# An antibody against a Pelagibacteraceae dehydratase

The binder covers one face of a helix, with neighbouring loops and a short stretch of strand, on 4a-hydroxytetrahydrobiopterin dehydratase from unclassified Pelagibacteraceae. Every structure here is computed, and every binding outcome is inferred from those structures, never measured.

Target: MEDWPKDQQGRLSKVFTFKNYRKSFAFVSQVAMLAEKKNHHPEIILDYGKVTISLISHDVQKITERDLELATQIDKIYSA

Starting antibody Fv: VH: EVQLVESGGVVVQPGGSLRLSCAASGFTSIVYMMSWVRQAPGKGLEWVSLILIVLGSTYYADSVKGRFTISRDNSKNSLYLQMSSLRAEDTALYYCASEYMESDENELYFNDVWGKGTTVTVSS VL: DIQMTQSPSSLSASVGDRVTITCQASQVDDGDLNWYQQKPGKAPKLLIYDVDELQTGVPSRFSGSGSGTDFTFTISSLQPEDIATYYCQQESKELWTFGPGTKVDIK

A model of the two together, with the target as the first chain:
């Protein structure tokens, strides 16, 4: 339950690190499946051993409960 | 199942050029990395090059850097190795290999797949 | 550059024996270590990834362990179909290195 910092655009943005590309790719795949299930889609930037997730509710251009709920679930995927 | 079939291996003169191809099929899985690994006659495995899928980054063993180029054609699901300035020590069986994951309900699991290889012989 | 060594270079053992192969990296790396099996005349096959994770479909008699620069691969009860050469492989972002291999035979 760690807060996500805001980026320069006011989005919730968090960097997740991994041992190798396989683990980062698996995490991206799990986040994408979650996002599709919740019908709320973050920006996902995949790099070798690093994933940056950024969240905002584009329809209202600010952070809403959808963003906070998804951020919490993404943190659970990472910690599992 | 994902299957890999290499082609293009021939006898070639030192200093020559050659392009190897690897055709991938059976795409019910998510491929995240493809590579070339070679094995000289009677020797161990030697990594040559890899490409990270989606990211597109390419990496090379020091022994081939500047002489070999790995590339992928997404429309044909094919991996290539463009070889130039070939040397006798490049003689080997060249394998195409891939790492992929499959989703079964809520679980991801990883696997690898290798082709049977294509032989490159660099001989005067 | 990371150099990998393996011990022994070859071994001969009886069916049912416990077999241990060691792999040593020349320096600690943040990447991962994998183990591959190559049967005679065949392409290699991944057995163990991330030091100790068994690949899907690999029998439980195979295991891996280790940390830092020292890694171990074990076959708890050698079977005839385990005749092969075994390679450790260090995986990191820009550095992919196979060990020299260990040939395992049945005696």
């Amino acid at each position: 339950m760690e807060d996500w910092p805001k980026d320069q655009q006011g989005r919730l943005s968090k960097v997740f690190t991994f041992k190798n590309y396989r683990k980062s790719f698996a995490f991206v795949s799990q986040v994408a499946m979650l996002a599709e299930k919740k019908n709320h889609h973050p920006e996902i930037i995949l790099d070798y051993g690093k994933v940056t997730i950024s969240l905002i509710s584009h329809d209202v251009q600010k952070i809403t409960e959808r963003d906070l709920e998804l951020a919490t679930q993404i943190d659970k995927i990472y910690s599992a | 199942e994902v299957q890999l079939v290499e082609s293009g291996g021939v006898v070639v003169q030192p200093g020559g050029s050659l392009r190897l191809s690897c055709a991938a099929s059976g795409f019910t899985s998510i491929v995240y990395m493809m590579s070339w690994v070679r094995q000289a006659p009677g020797k161990g495995l030697e990594w040559v090059s890899l490409i990270l899928i989606v990211l597109g980054s390419t990496y090379y063993a020091d022994s081939v850097k500047g002489r070999f180029t790995i590339s992928r054609d997404n429309s044909k699901n094919s991996l290539y190795l463009q070889m130039s300035s070939l040397r006798a020590e490049d003689t080997a069986l060249y394998y195409c290999a891939s790492e992929y994951m499959e989703s079964d309900e809520n679980e991801l699991y990883f696997n690898d797949v290798w082709g049977k290889g294509t032989t490159v012989t660099v001989s005067s | 550059d990371i150099q990998m060594t393996q011990s022994p270079s070859s071994l001969s053992a009886s069916v049912g024996d416990r077999v241990t192969i060691t792999c040593q990296a020349s320096q600690v790396d943040d990447g991962d270590l994998n183990w591959y099996q190559q049967k005679p005349g065949k392409a290699p096959k991944l057995l163990i990834y991330d030091v100790d994770e068994l690949q899907t479909g690999v029998p439980s008699r195979f295991s891996g362990s280790g940390s830092g620069t020292d890694f171990t691969f074990t076959i708890s009860s050698l079977q005839p179909e385990d005749i092969a050469t075994y390679y450790c492989q260090q995986e990191s972002k820009e550095l992919w290195t196979f060990g020299p291999g260990t040939k395992v035979d049945i005696k």

H: and L: mark the binder's heavy and light chains, and unprefixed residues belong to the target. Numbering is sequential along each chain. Each round is compared with the working design, initially the starting Fv.

## The helix face and its borders

Problem: What do H:I53L in CDR-H2 and H:L108T in CDR-H3 do in round 1?

Solution: Predicted affinity is essentially unchanged, so neither is kept. H:Leu53 gains a backbone hydrogen bond to Tyr21, while the smaller, polar H:Thr108 gives up leucine's packing against Ala26 and Gln30. New polar contacts with Arg22 elsewhere may help offset that loss.

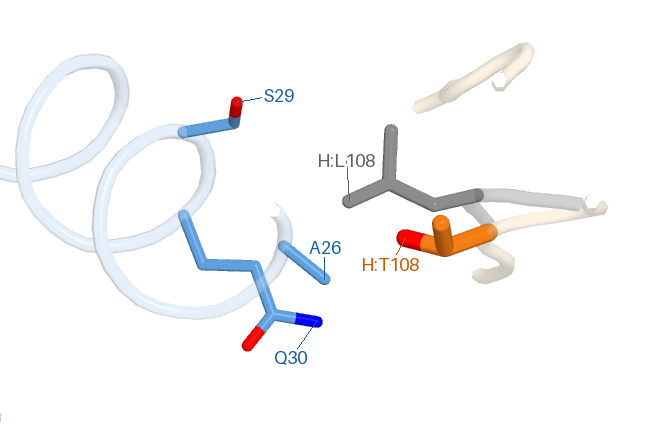
H:L108T beside Ala26, Ser29 and Gln30, with the old side chain gray, the new one orange and target residues blue. These views use one predicted model apiece and draw its polar contacts as dashes; the text follows the consensus of the predictions, so the two can differ.

Problem: Round 2 pairs H:M101F in CDR-H3 with L:S92T in CDR-L3. What follows?

Solution: Predicted affinity increases, and both mutations enter the working design. H:Phe101 keeps methionine's contacts with Phe25 and Ala26 and adds Arg22, whose flat charged group can suit an aromatic ring. L:92 only grazes Tyr48 either way, so the ring is the likelier cause, though it is not tested alone.

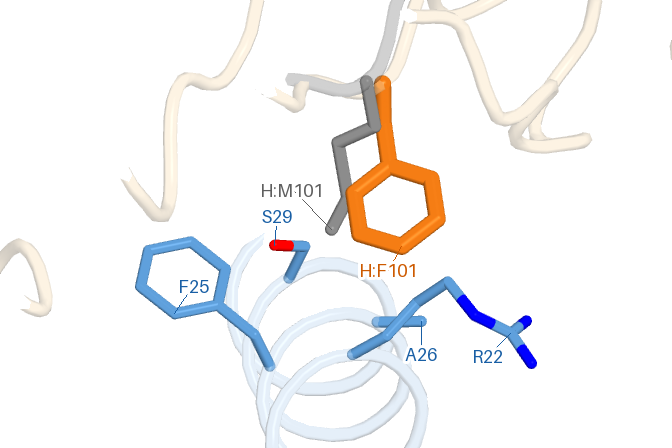
H:M101F with Arg22, Phe25, Ala26 and Ser29.

Problem: How does round 3 fare with H:L108A and, in CDR-L1, L:G31Y?

Solution: Computed binding goes down, and both are dropped. Alanine is too short to retain leucine's packing against Ala26 and Gln30, while L:Tyr31, like glycine, hardly reaches Lys19. Elsewhere, the salt bridge from L:Asp50 to Lys19 disappears.

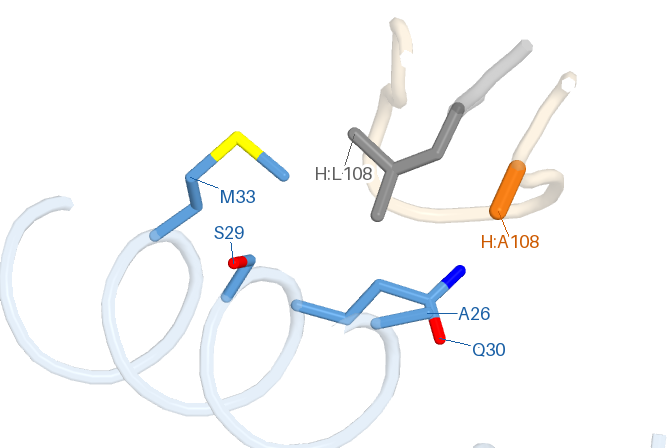
H:L108A with Ala26, Ser29, Gln30 and Met33.

Problem: What happens when round 4 combines H:L55F (CDR-H2), L:D32Q (CDR-L1) and L:K93V (CDR-L3)?

Solution: Predicted affinity falls sharply, and the working design stands. Previously, H:Leu55 lay against Tyr21 and Asp47, L:Asp32 bonded to Lys19 and Asn20, and L:Lys93 held Tyr48 through packing and a backbone hydrogen bond. The variant cannot be placed reliably, so its contacts are unknown.

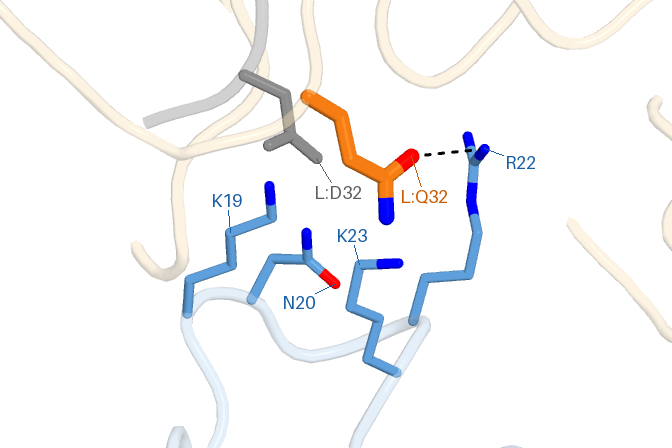
L:D32Q with Lys19, Asn20, Arg22 and Lys23.

Problem: What comes of H:Y32F in CDR-H1 and H:S103V in CDR-H3 in round 5?

Solution: The predicted effect is positive, and both are carried forward. Without tyrosine's hydroxyl, H:Phe32 still rests against Tyr21, Arg22 and Phe25. H:103 stays at the fringe of Met33. Greater hydrophobicity may suit these surroundings, but the contacts do not explain the gain.

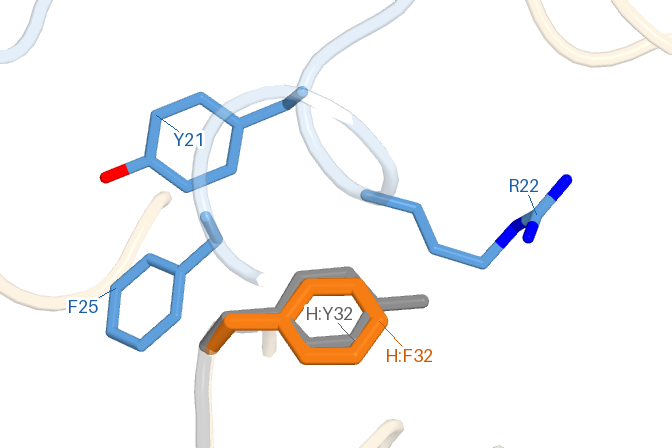
H:Y32F with Tyr21, Arg22 and Phe25.

## The loops and strand beside the helix

Problem: Round 6 brings the framework mutation L:Y49E together with L:K93I. What is the result?

Solution: Predicted affinity is far lower, and neither stays. The mutations remove the ring against Arg22 and the lysine against Tyr48. Glutamate could in principle pair with arginine, but no trustworthy arrangement of the complex emerges.

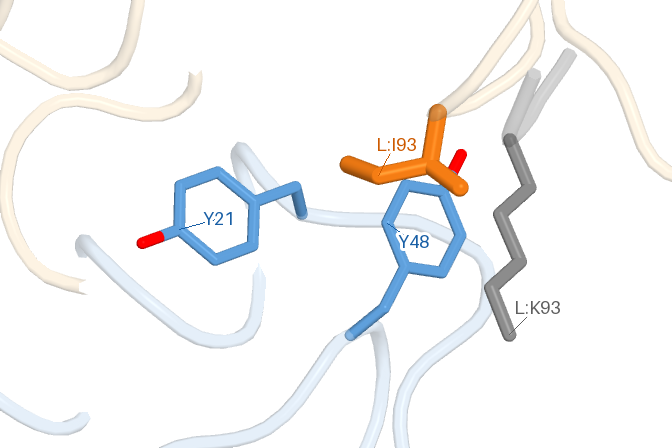
L:K93I near Tyr21 and Tyr48, with the variant laid onto the earlier design's pose.

Problem: How do H:I30L (CDR-H1), H:N106D (CDR-H3) and L:D32T act in round 7?

Solution: Predicted affinity rises, and all three join the working design. H:Leu30 preserves the contact with Phe25, and H:Asp106 only skirts Met33 and Lys37. L:32 trades a hydrogen bond to Asn20 for packing against Lys19. Elsewhere, H:Glu99 pairs with Arg22, H:Val103 meets Met33 and H:Leu108 reaches Ser29, suggesting a closer overall fit.

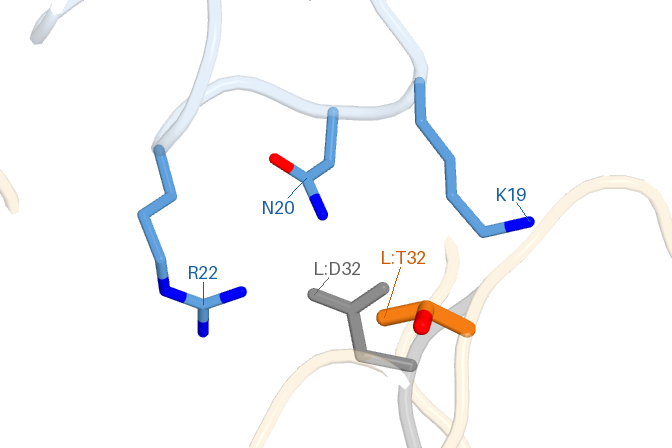
L:D32T with Lys19, Asn20 and Arg22.

Problem: What if round 8 applies H:F32Y and L:K93L?

Solution: Predicted affinity decreases steeply, so both are discarded. H:Tyr32 adds a hydrogen bond to Arg22. L:Leu93 contacts Asn20 and Tyr48 but lacks the backbone bond, and L:Glu53 loses its salt bridge to Lys23. Lysine replacement recurs in the large drops so far, implicating L:93 without isolating it.

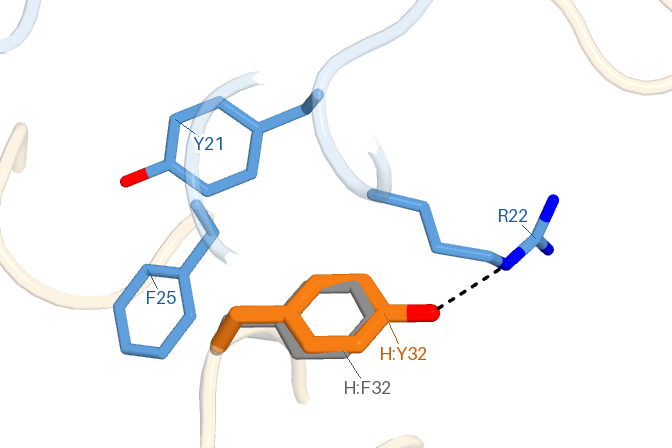
H:F32Y with Tyr21, Arg22 and Phe25.

Problem: Where do H:V54S and H:L55I in CDR-H2, plus L:E91F in CDR-L3, lead in round 9?

Solution: The predicted effect is negative, and none is retained. H:Ser54 loses valine's packing against Leu46, while H:Ile55 keeps Tyr21 and exchanges Asp47 for Leu46 and Tyr48. Uncharged L:Phe91 forfeits the salt bridge to Arg22, and H:Glu99 loses its own, plausibly adding to the cost.

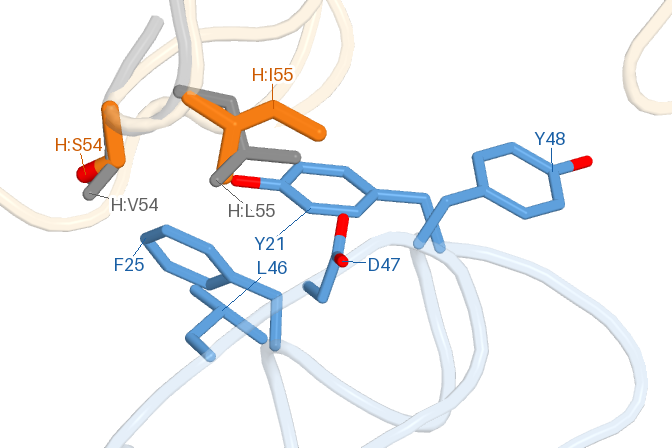
H:L55I and H:V54S with Tyr21, Phe25, Leu46, Asp47 and Tyr48.

## Arg22 and its surroundings

Problem: Round 10 introduces the aromatic mutations L:G31W, L:E91Y and L:T92Y. How does the design respond?

Solution: Computed binding goes down, leaving the working design unchanged. L:Trp31 remains marginal to Lys19, L:Tyr91 merely brushes Asn20, and L:Tyr92 loses even faint contact with Tyr48. Neither L:91 nor H:99 now bridges to Arg22, so bulk apparently fails to replace charge pairing.

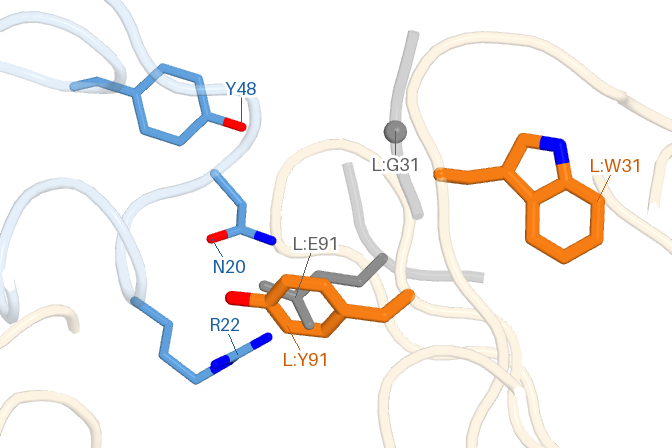
L:E91Y and L:G31W with Asn20, Arg22 and Tyr48.

Problem: What do H:V31F and H:F32Y in CDR-H1, with L:N34I in CDR-L1, yield in round 11?

Solution: Predicted affinity is lower, and all are dropped. H:31 and L:34 remain peripheral to Phe25 and Arg22, respectively. H:Tyr32 again bonds to Arg22 while the bridge from L:Glu53 to Lys23 is lost. An added hydrogen bond need not improve the prediction.

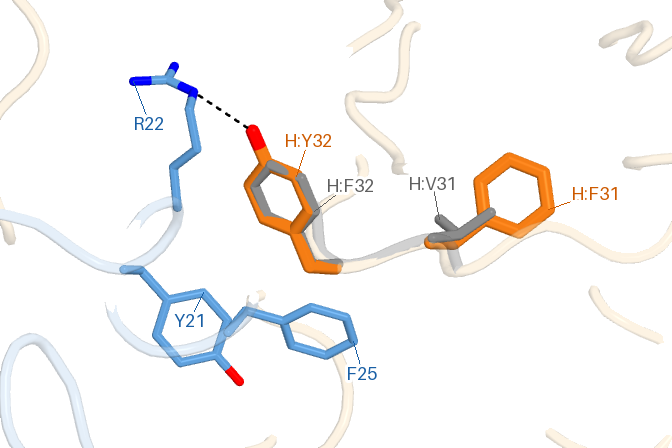
H:F32Y and H:V31F with Tyr21, Arg22 and Phe25.

Problem: How does CDR-L1 respond to L:G31E and L:T32Y in round 12?

Solution: Predicted affinity falls a long way, and neither is kept. L:Glu31 forms no salt bridge with nearby Lys19. L:Tyr32 spreads beyond Lys19 to Asn20 and Lys23, while L:Asp50, L:Glu53 and L:Lys93 lose bonds to Asn20, Lys23 and Tyr48, respectively. The larger ring may crowd this polar edge.

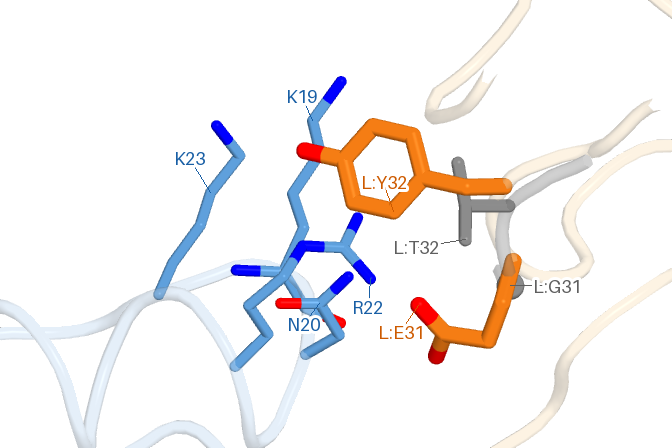
L:T32Y and L:G31E with Lys19, Asn20, Arg22 and Lys23.

Problem: What do H:V31I and H:V54I change in round 13?

Solution: Predicted affinity holds about level, so the valines stay. H:31 still scarcely meets Phe25, while H:Ile54 keeps Leu46 and extends to Phe25. The extra hydrophobic bulk seems tolerated, without clear benefit.

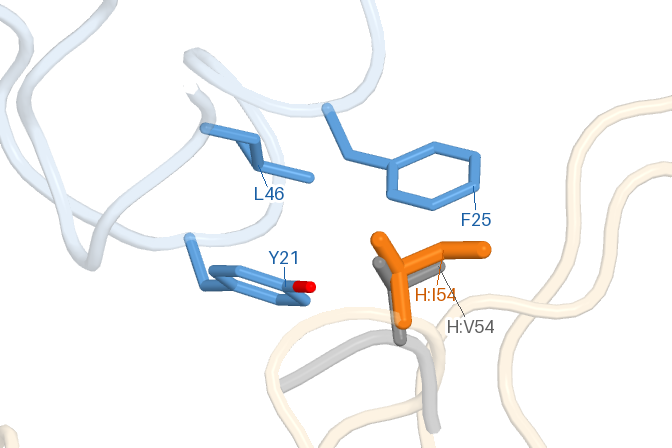
H:V54I with Tyr21, Phe25 and Leu46.

Problem: Round 14 makes H:E99W in CDR-H3 and L:E91W. What follows?

Solution: Predicted affinity decreases, and the glutamates are retained. Each formed a salt bridge with Arg22, whereas neither tryptophan makes lasting target contact. Losing negative charge around the arginine is the likely cost.

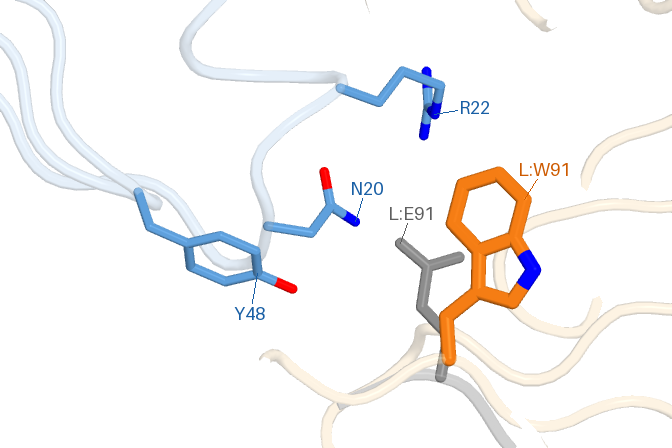
L:E91W with Asn20, Arg22 and Tyr48.

Problem: What is the effect of H:F110L (CDR-H3), L:Y49R and L:E91D in round 15?

Solution: The predicted effect is negative, and none is adopted. H:Leu110 and L:Arg49 still contact Arg22, but the latter brings a like charge close. L:Asp91 appears too short for glutamate's salt bridge, and L:Asp50 also loses its bridge to Arg22.

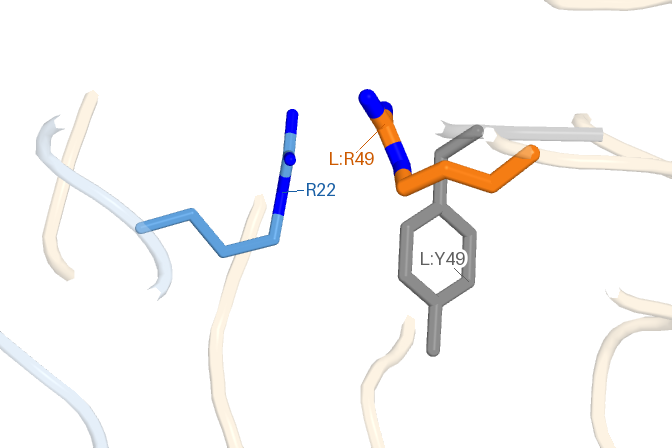
L:Y49R beside Arg22.

Problem: How does round 16 turn out with H:F32V, L:T32V and L:N34I?

Solution: Computed binding is about the same, and the working design stands. H:Val32 keeps Tyr21 and Phe25 but loses Arg22, L:Val32 still meets Lys19, and L:34 stays marginal to Arg22. L:Lys93 loses its backbone bond to Tyr48, but new bonds from L:Glu91 and L:Thr92 may compensate.

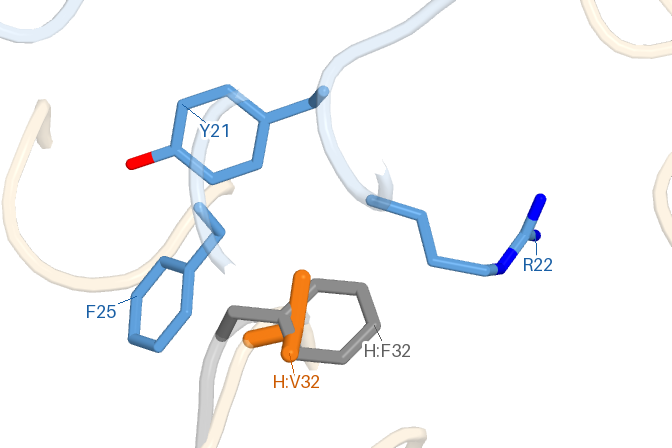
H:F32V with Tyr21, Arg22 and Phe25.

## The whole interface

The best design comes from round 7. It carries H:I30L, H:Y32F, H:M101F, H:S103V, H:N106D, L:D32T and L:S92T. Its predicted affinity is far higher than at the start, and its interface is modelled with confidence.

Final Fv: VH: EVQLVESGGVVVQPGGSLRLSCAASGFTSLVFMMSWVRQAPGKGLEWVSLILIVLGSTYYADSVKGRFTISRDNSKNSLYLQMSSLRAEDTALYYCASEYFEVDEDELYFNDVWGKGTTVTVSS VL: DIQMTQSPSSLSASVGDRVTITCQASQVDDGTLNWYQQKPGKAPKLLIYDVDELQTGVPSRFSGSGSGTDFTFTISSLQPEDIATYYCQQETKELWTFGPGTKVDIK

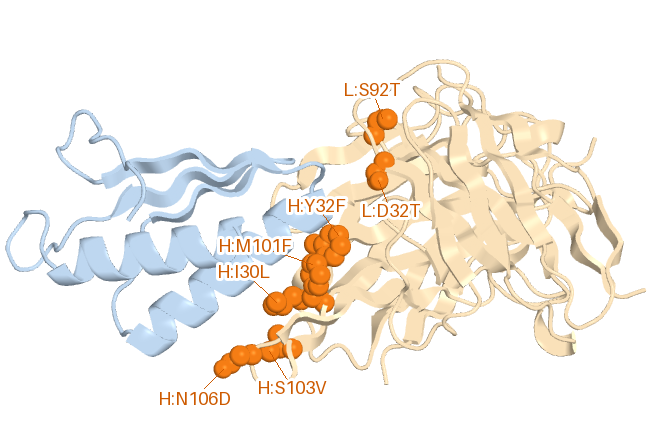
The final complex, with the target pale blue, the binder pale orange and side chains differing from the start as orange spheres.

Because mutations came in groups, single-position preferences remain inferences. The predictions favor hydrophobic cover from Tyr21 and Phe25 along the helix to Met33, supplied by H:Leu30, H:Phe32, H:Phe101, H:Val103 and H:Leu108. Aliphatic side chains at H:52, H:54 and H:55 continue that cover toward Leu46 and Tyr48.

Around Arg22 and Lys23, they favor the acids H:Glu99, L:Asp50, L:Glu53 and L:Glu91, with L:Tyr49 and H:Phe110 against the arginine. At the loops, they favor a compact residue at L:32 and lysine at L:93.

They argue against hydrophobic replacements for L:Lys93, bulky rings at L:31 or L:32, shortening L:Glu91, exchanging the glutamates around Arg22 for aromatics, and placing positive charge beside that arginine.